Nanobody substitutions against a bacterial STAS/SEC14 domain-containing protein

Target sequence: MTTVRVETEISFDKLLKAVEQLSQNDLEQLMNQVLALQARHKAPSLPKDESDLMLKISQGLPSETRKRLGKLVARRQEEKLTPEEHQELLRLTDLLEKSDAERMKHISELARIRGVSIEVLMEELGISQCAHA

Starting nanobody sequence: QVQLQESGGGLVQPGGSLRLSCAASGRTDGISTMSWFRQAPGKEREFVAVAFRRSGRTFYADSVQGRFTVSRDDAKNTVYLQMNSLKPEDTAVYYCAIFSRSLFGFWFTYWGQGTQVTVSS

Backbone model:
């Protein structure tokens, strides 16, 4: 196997233009990775229980699982699901819902530890959808 | 614009039961979850339970697992919390909440006014 490393400088403006071209699924994946990166950068400077909660909140379903779920949802919309794919969709939906419930629990616990409301915590973590002008 | 109204709170002895209700009104299309949180005196709100609209799945905080049951009546846009084997530490204001699934997880949009549950001997 032969690999060649090529270094290229890219401006922030070019990076933003590239991000604008991402599919919805790729954009969701990018944002999850950014959130996880921020959590890892902050975790060493936090008390252990806060850092553990931060990492758990930033994690989600594995990227392969999320991509597979997206494909099955698209195939369902096209009415192309096989019976086996329908059962897989049900299983992956259960995993997503469990992941969401665990995130709710972790967010509420971190808010209690920090003594802030859940809304304030979500803004601090960058996971609210409120846009600031 | 969603409005949430809780009811069914009250005073009950340890070991007793209560059933809370939360009715959603206003613009309810697109609601995927209805949840319960609680706030004990001097503490911030904590997660209690959630019901997912489409799958019917439910999830509970560890402290209430096996004692509390969340259920829904979709025709009335109402979620219920059946609380059994109540303990003094369950004393709190119980809030209904609705959130939508966002790119990063969930977004809390609407809270009810809360209903008081007091468990004392």
């Amino acid at each position: 196997m032969t690999t060649v490393r090529v270094e290229t400088e890219i401006s922030f403006d070019k990076l933003l233009k590239a991000v604008e071209q991402l599919s919805q699924n790729d954009l969701e994946q990018l944002m999850n990775q950014v959130l996880a990166l921020q959590a890892r950068h902050k975790a060493p400077s936090l008390p252990k229980d806060e850092s553990d909660l931060m990492l758990k909140i930033s994690q989600g379903l594995p990227s392969e699982t999320r991509k597979r779920l997206g494909k099955l949802v698209a195939r369902r919309q096209e009415e192309k699901l096989t019976p086996e794919e329908h059962q897989e969709l049900l299983r992956l939906t259960d995993l997503l819902e469990k992941s969401d419930a665990e995130r709710m629990k972790h967010i509420s616990e971190l808010a209690r530890i920090r003594g802030v409301s859940i809304e304030v915590l979500m803004e601090e973590l960058g996971i609210s959808q409120c846009a600031h002008a | 614009q969603v409005q949430l109204q809780e009811s069914g709170g009250g005073l009950v002895q340890p070991g007793g039961s209560l059933r809370l209700s939360c009715a959603a009104s206003g613009r309810t299309d697109g609601i995927s979850t209805m949840s319960w949180f609680r706030q004990a005196p001097g503490k911030e709100r904590e997660f209690v339970a959630v019901a997912f609209r489409r799958s019917g799945r439910t999830f509970y905080a560890d402290s209430v697992q096996g004692r509390f049951t969340v259920s829904r009546d979709d025709a009335k846009n109402t979620v219920y919390l059946q609380m059994n084997s109540l303990k003094p530490e369950d004393t709190a204001v119980y809030y209904c909440a609705i959130f939508s699934r966002s790119l990063f997880g969930f977004w809390f949009t609407y809270w009810g006014q809360g209903t008081q549950v007091t468990v004392s001997s």

The starting nanobody sits mainly along a target helix that presents acidic D94, E97 and D100, hydrophobic M104, and basic K105 and R112. Its framework also reaches target I118 and E119. Residues belong to the nanobody unless marked as the target's, and numbering runs sequentially along each chain. All structures and outcomes here are computed rather than measured. Each variant is compared with the parent sequence, the best design so far.

1. I'm tempted to drop S102R with F108L from the panel. Would that mean missing a better binder? Result: Yes, keep it; predicted binding improves. Neither old residue has a steady contact, whereas L108 rests against target Q129 and R102 grazes target E28 and Q129. Nearby F104 and F106 also gain contacts, suggesting a better-seated CDR3 loop. Both substitutions carry forward, with their contributions unresolved.

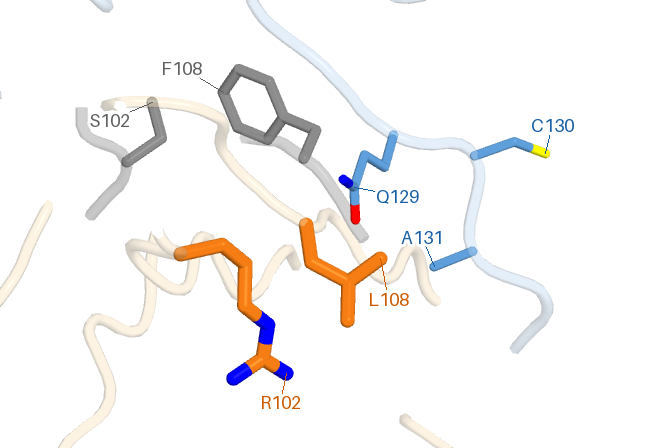
S102R and F108L near target Q129, C130 and A131, with old side chains gray, new ones orange and target residues blue. The close-ups each come from a single predicted structure, whose polar contacts are dashed; some don't hold up in repeat predictions, and the text doesn't count them.

2. Consider S32Y. Does it raise, lower, or preserve binding to the target? Result: It raises predicted binding. In CDR1, S32 has no steady partner, but Y32 packs against target D100 and hydrogen-bonds to it. Tyrosine probably carries its hydroxyl across a gap that serine cannot span. Y32 joins the parent sequence.

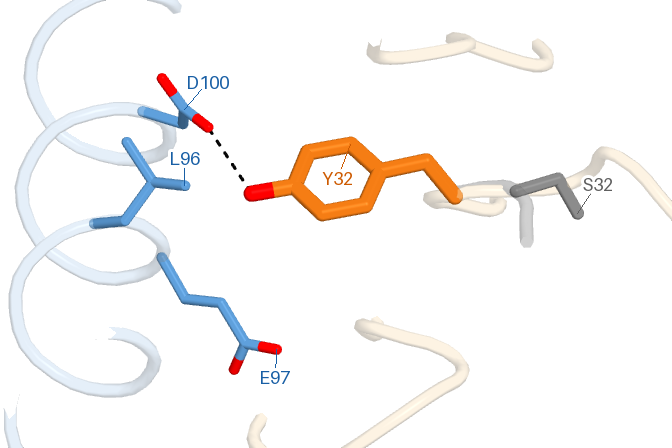
S32Y beside target L96, E97 and D100.

3. Pick the word for the F104Y variant's predicted binding: stronger or weaker? Result: Weaker. This CDR3 ring leaves target Q29 and R66 for target L27, and F106 loses its packing against target D100. The added hydroxyl may favor a less useful loop arrangement. F104 stays.

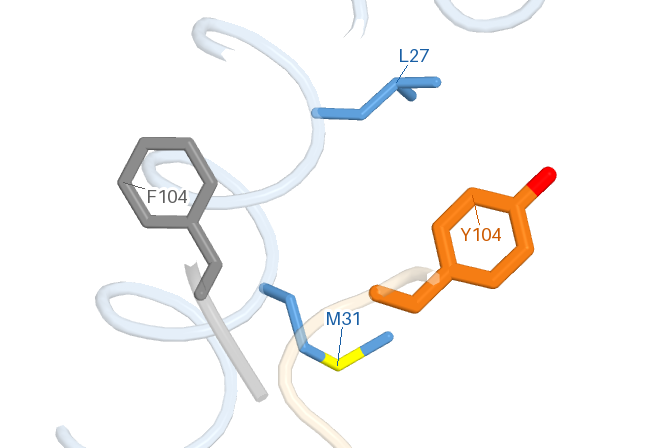
F104Y beside target L27 and M31.

4. Would dropping F106K mean missing a better binder? Result: No, drop it; predicted binding declines. F106 in CDR3 covers target D100 and M104, while lysine lies against target G126, I127 and Q129. R101 also loses its salt bridge to target D100. A flat, nonpolar ring seems better suited to this helix face than a flexible, charged chain.

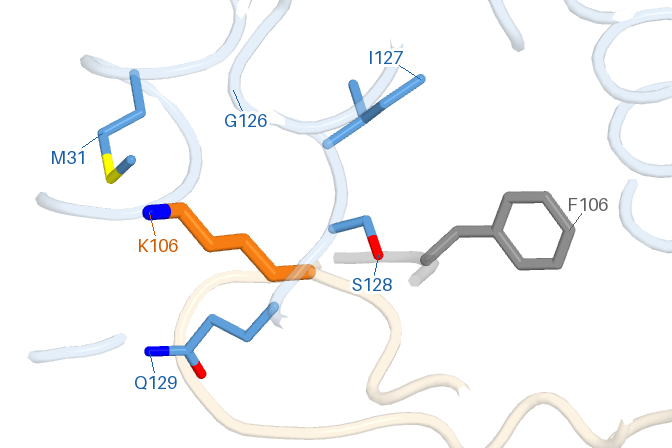
F106K near target M31, G126, I127, S128 and Q129.

5. Consider S55T with R101A. Does the pair raise, lower, or preserve binding? Result: It lowers predicted binding. T55 in CDR2 keeps serine's hydrogen bond to target E97 and adds packing. In CDR3, alanine gives up arginine's contact with target L96 and salt bridge to target D100, the likelier cause of the decline. The pair is set aside.

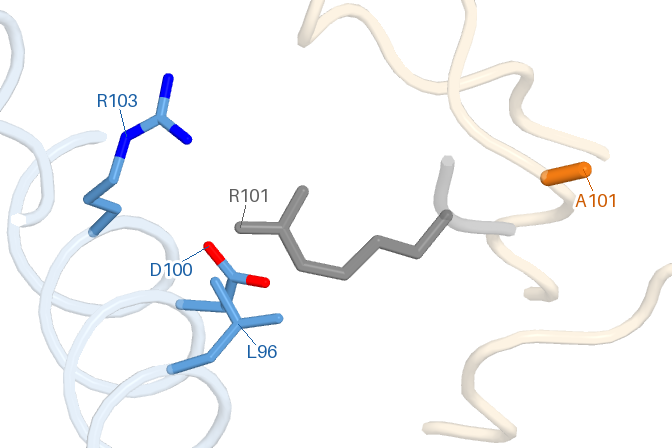
R101A beside target L96, D100 and R103.

6. Is predicted binding stronger or weaker with S35L, F59E, L108R and Y110Q? Result: Much weaker. Position 59 trades aromatic packing on target K98 and A101 for a salt bridge to target K105, but brings negative charge near target E102. Position 108 loses its packing on target E119, while 35 still only brushes target M104 and 110 remains unengaged. The pose shifts and Y32 loses its hydrogen bond. No single cause is isolated, and none of the four is kept.

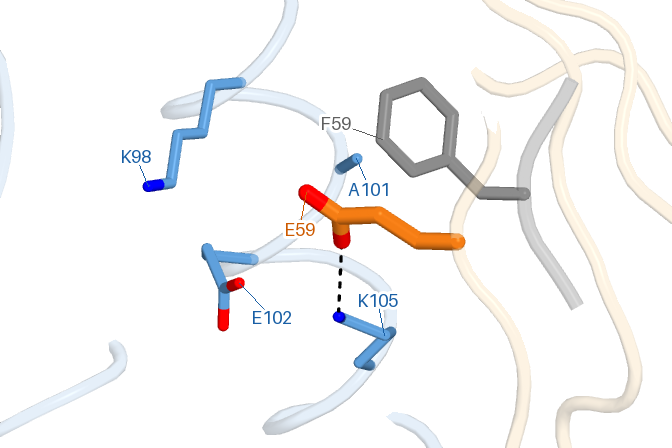
F59E beside target K98, A101, E102 and K105.

7. I'm tempted to drop R101N. Would I miss a better binder? Result: No; predicted binding declines. Short, neutral asparagine keeps none of arginine's contacts with target L96 and D100, and the pose moves. Together with the alanine variant, this suggests that reach and positive charge matter here. R101 stays.

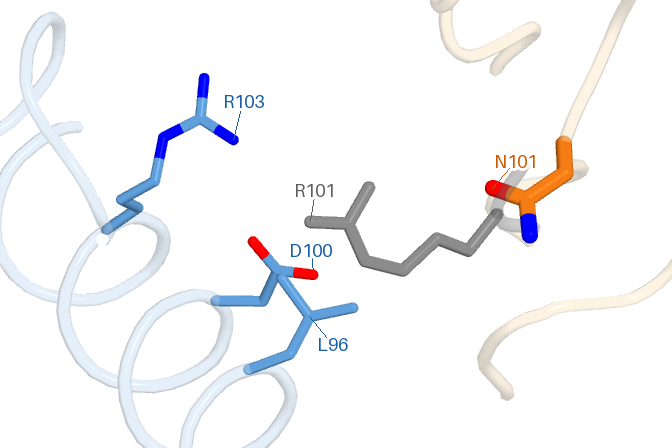
R101N beside target L96, D100 and R103.

8. Consider G30S, S55T, R102S and W107D together. Do they raise, lower, or preserve binding? Result: They raise predicted binding. Where tryptophan only leans on the target's S128–Q129 loop, D107 hydrogen-bonds to target S128 and the backbone of target Q129, a role that suits a compact acceptor. T55 adds packing on target E97, S30 has no steady contact, and position 102 remains peripheral. L103 also gains contact with target L27. All four enter the parent sequence, and none can take sole credit.

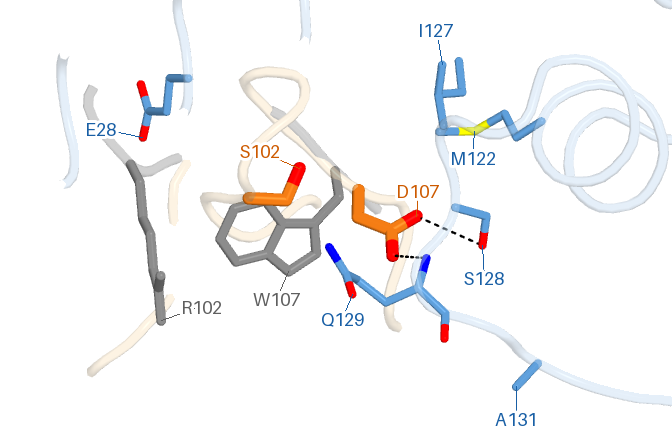
W107D and R102S near target E28, M122, I127, S128, Q129 and A131.

9. Pick the word for predicted binding with L103G and F104G: stronger or weaker? Result: Weaker. In the parent sequence, L103 lies against target L27, E28 and M31, and F104 now nestles among target L35, I57, R103, I107 and I127. The glycines only skim the surface. Lost hydrophobic packing and a floppier loop are plausible causes, and both side chains stay.

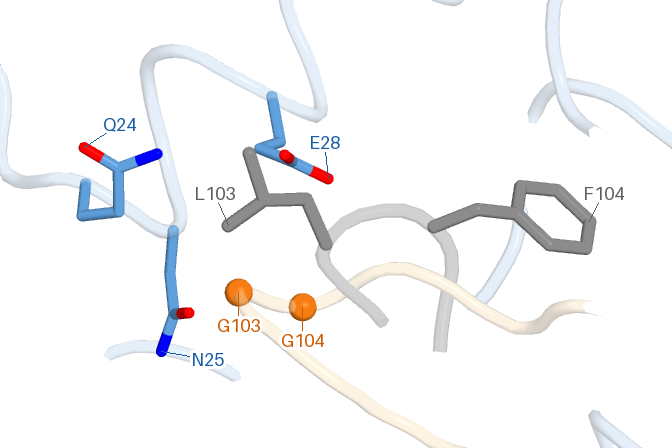
L103G and F104G near target Q24, N25 and E28.

10. Would dropping the variant with S35Q, F52W, R57W and F106Y mean missing a better binder? Result: No; predicted binding falls sharply. In the parent sequence, S35 grazes target M104, F52 and F106 pack around target D100, and R57 pairs with target D94. Bulkier residues may crowd this face, but the variant has no reliable modelled placement, so contacts cannot settle the cause. It is discarded.

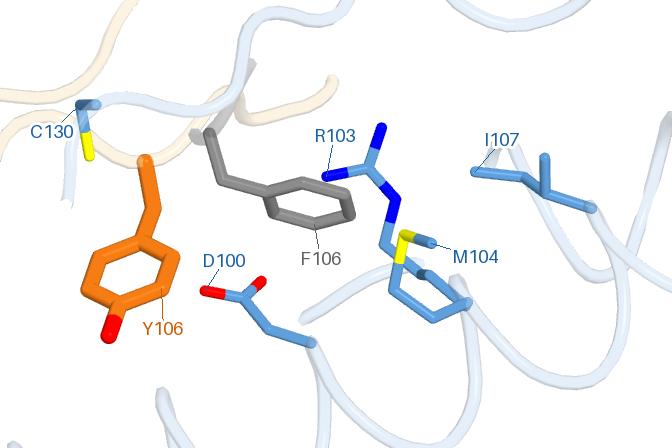
F106Y with target D100, R103, M104, I107 and C130.

11. Consider F52N with R101K. Does the pair raise, lower, or preserve binding? Result: It greatly lowers predicted binding. F52 in CDR2 covers target E97, D100 and A101, and R101 bridges target E28 and D100. Asparagine lacks the ring, and lysine keeps the charge without arginine's broad hydrogen-bonding tip. Either could matter, but the new pose is too uncertain to interpret. Neither is kept.

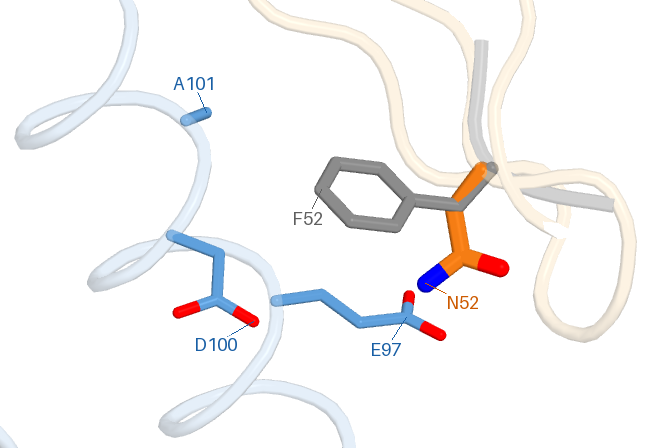
F52N overlaid on the earlier pose, beside target E97, D100 and A101.

12. Is predicted binding stronger or weaker with F52V and T55S? Result: Much weaker, and the parent sequence stands. No dependable pose emerges, so the new contacts are unknown. Because S55 hydrogen-bonds to target E97 in earlier designs, suspicion falls mainly on valine, which is hydrophobic but probably too small to replace the ring.

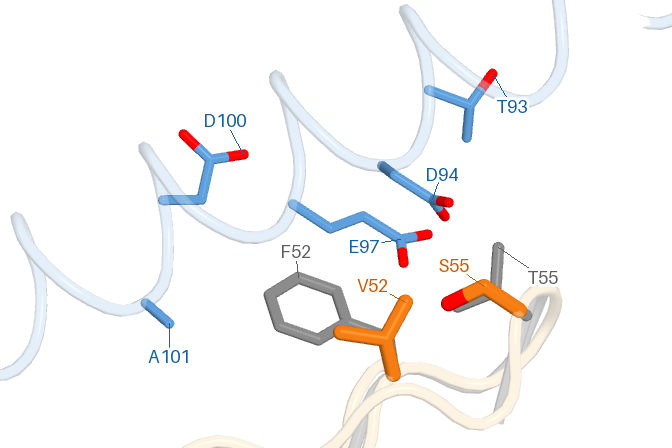
F52V and T55S overlaid on the earlier pose, near target T93, D94, E97, D100 and A101.

13. I'm tempted to drop the combination of T55S, F99L, F104Y and L108F. Would I miss a better binder? Result: No, drop it; predicted binding declines. Y104 keeps the backbone hydrogen bond to target R103 but loses packing on target I57, R103 and I107, perhaps because a hydroxyl suits this largely nonpolar patch poorly. S55 loses packing on target E97, L99 still meets target M104, and position 108 moves from target E119 to target I118 and M122. D107 also lets go of target S128, so the cost may be shared.

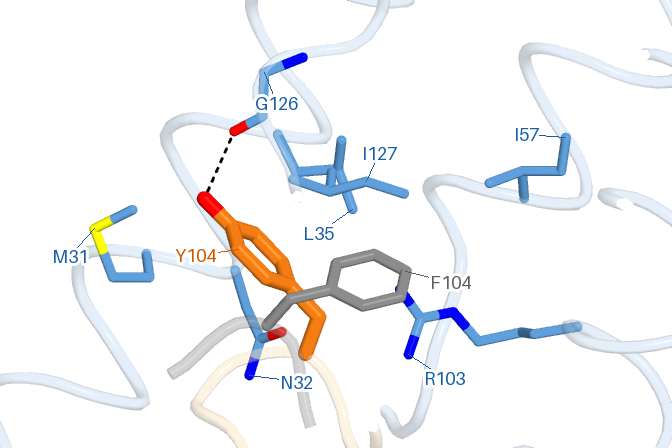
F104Y among target M31, N32, L35, I57, R103, G126 and I127.

14. Consider R57K. Does it raise, lower, or preserve binding? Result: It roughly preserves predicted binding. Lysine loses arginine's packing on target D94 but retains the salt bridge, suggesting that charge is the main need at this CDR2 position. With no clear gain, R57 stays.

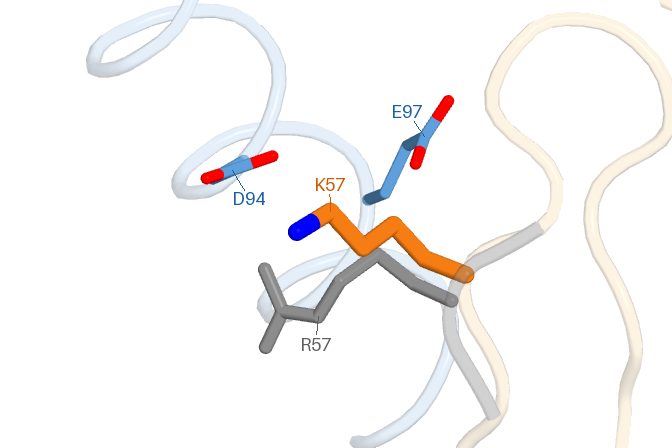
R57K beside target D94 and E97.

15. Pick the word for the T55M variant's predicted binding: stronger or weaker? Result: Weaker. Methionine still touches target E97 and reaches target L90 and T93, but lacks threonine's hydrogen bond. L103 and W111 also lose some packing. The added nonpolar contact apparently fails to repay these losses, and T55 stays.

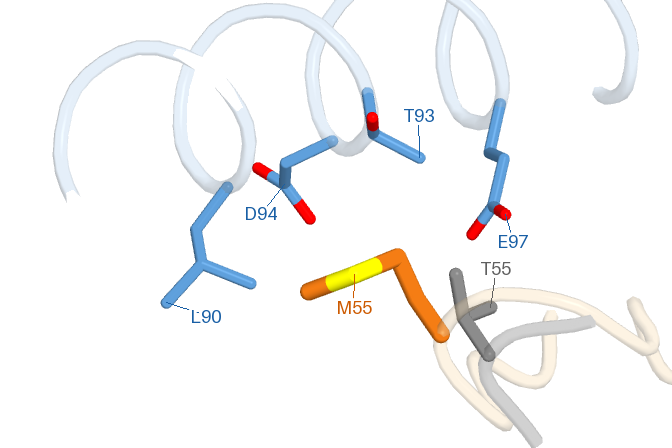
T55M beside target L90, T93, D94 and E97.

16. Would dropping the variant with R54L, T55I, F104L and D107W mean missing a better binder? Result: No, drop it; predicted binding falls steeply. L54 removes a positive charge near target R76, and both L54 and I55 pack on target T93 and bond through their backbones to target E97. However, L104 leaves the hydrophobic patch, and W107 loses aspartate's hydrogen bonds to the target loop. These CDR3 losses may outweigh any CDR2 gains.

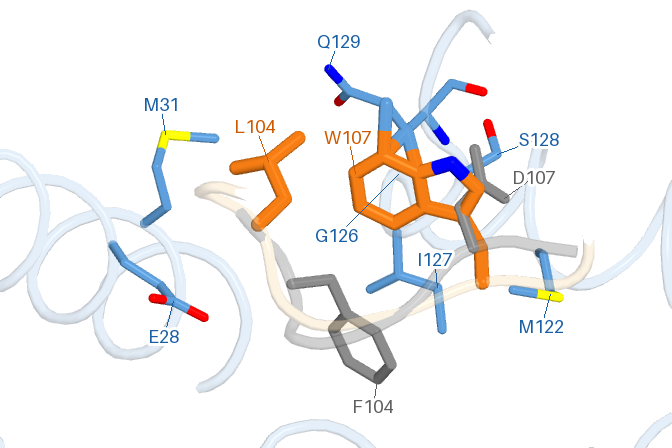
F104L and D107W near target E28, M31, M122 and G126 through Q129.

17. Consider R57K with F99V. Does the pair raise, lower, or preserve binding? Result: It lowers predicted binding. K57 retains the salt bridge to target D94, but V99 in CDR3 loses phenylalanine's contact with target M104. Since R57K alone changes little, the shorter valine is the likely cause. The parent sequence stands.

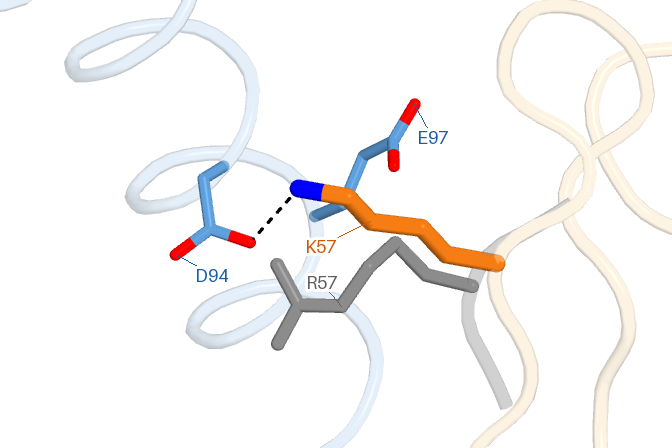
R57K with target D94 and E97.

The best design is variant 8, with a confidently modelled interface and predicted binding far better than the start. It carries G30S, S32Y, S55T, W107D and F108L, with position 102 back to serine.

Final nanobody sequence: QVQLQESGGGLVQPGGSLRLSCAASGRTDSIYTMSWFRQAPGKEREFVAVAFRRTGRTFYADSVQGRFTVSRDDAKNTVYLQMNSLKPEDTAVYYCAIFSRSLFGFDLTYWGQGTQVTVSS

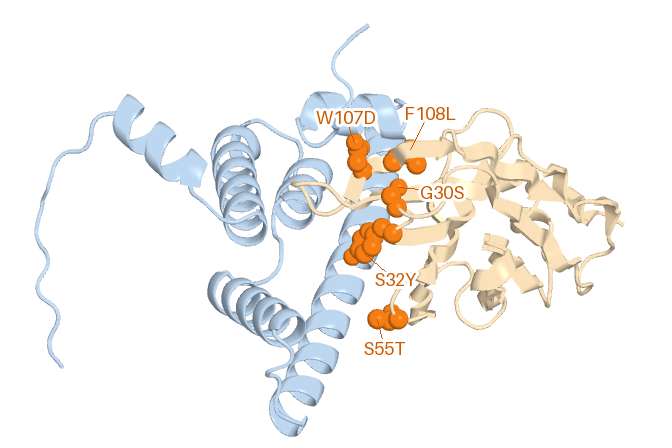
The final complex, with the target pale blue, the nanobody pale orange and side chains that differ from the start as orange spheres.

Against this target, the predictions favor aromatic packing along the helix, with F52 over target E97, D100 and A101, F59 alongside, and F99 and F106 on target M104. They favor hydroxyls at 32 and 55 for target D100 and E97, arginine at 101 for target E28 and D100, and arginine or lysine at 57 for target D94. In CDR3, L103 and F104 cover hydrophobic surface, while D107 accepts hydrogen bonds from the target's S128–Q129 loop. Framework F37 and W111 add packing on target I118, although no variant tests them.

The predictions disfavor shrinking 52, 99 or the 103–104 pair, neutralizing 101, and placing tyrosine at 104, lysine at 106 or methionine at 55. The preferences at 52, 59, 99, 103 and 107 are less certain, because those positions change only alongside others.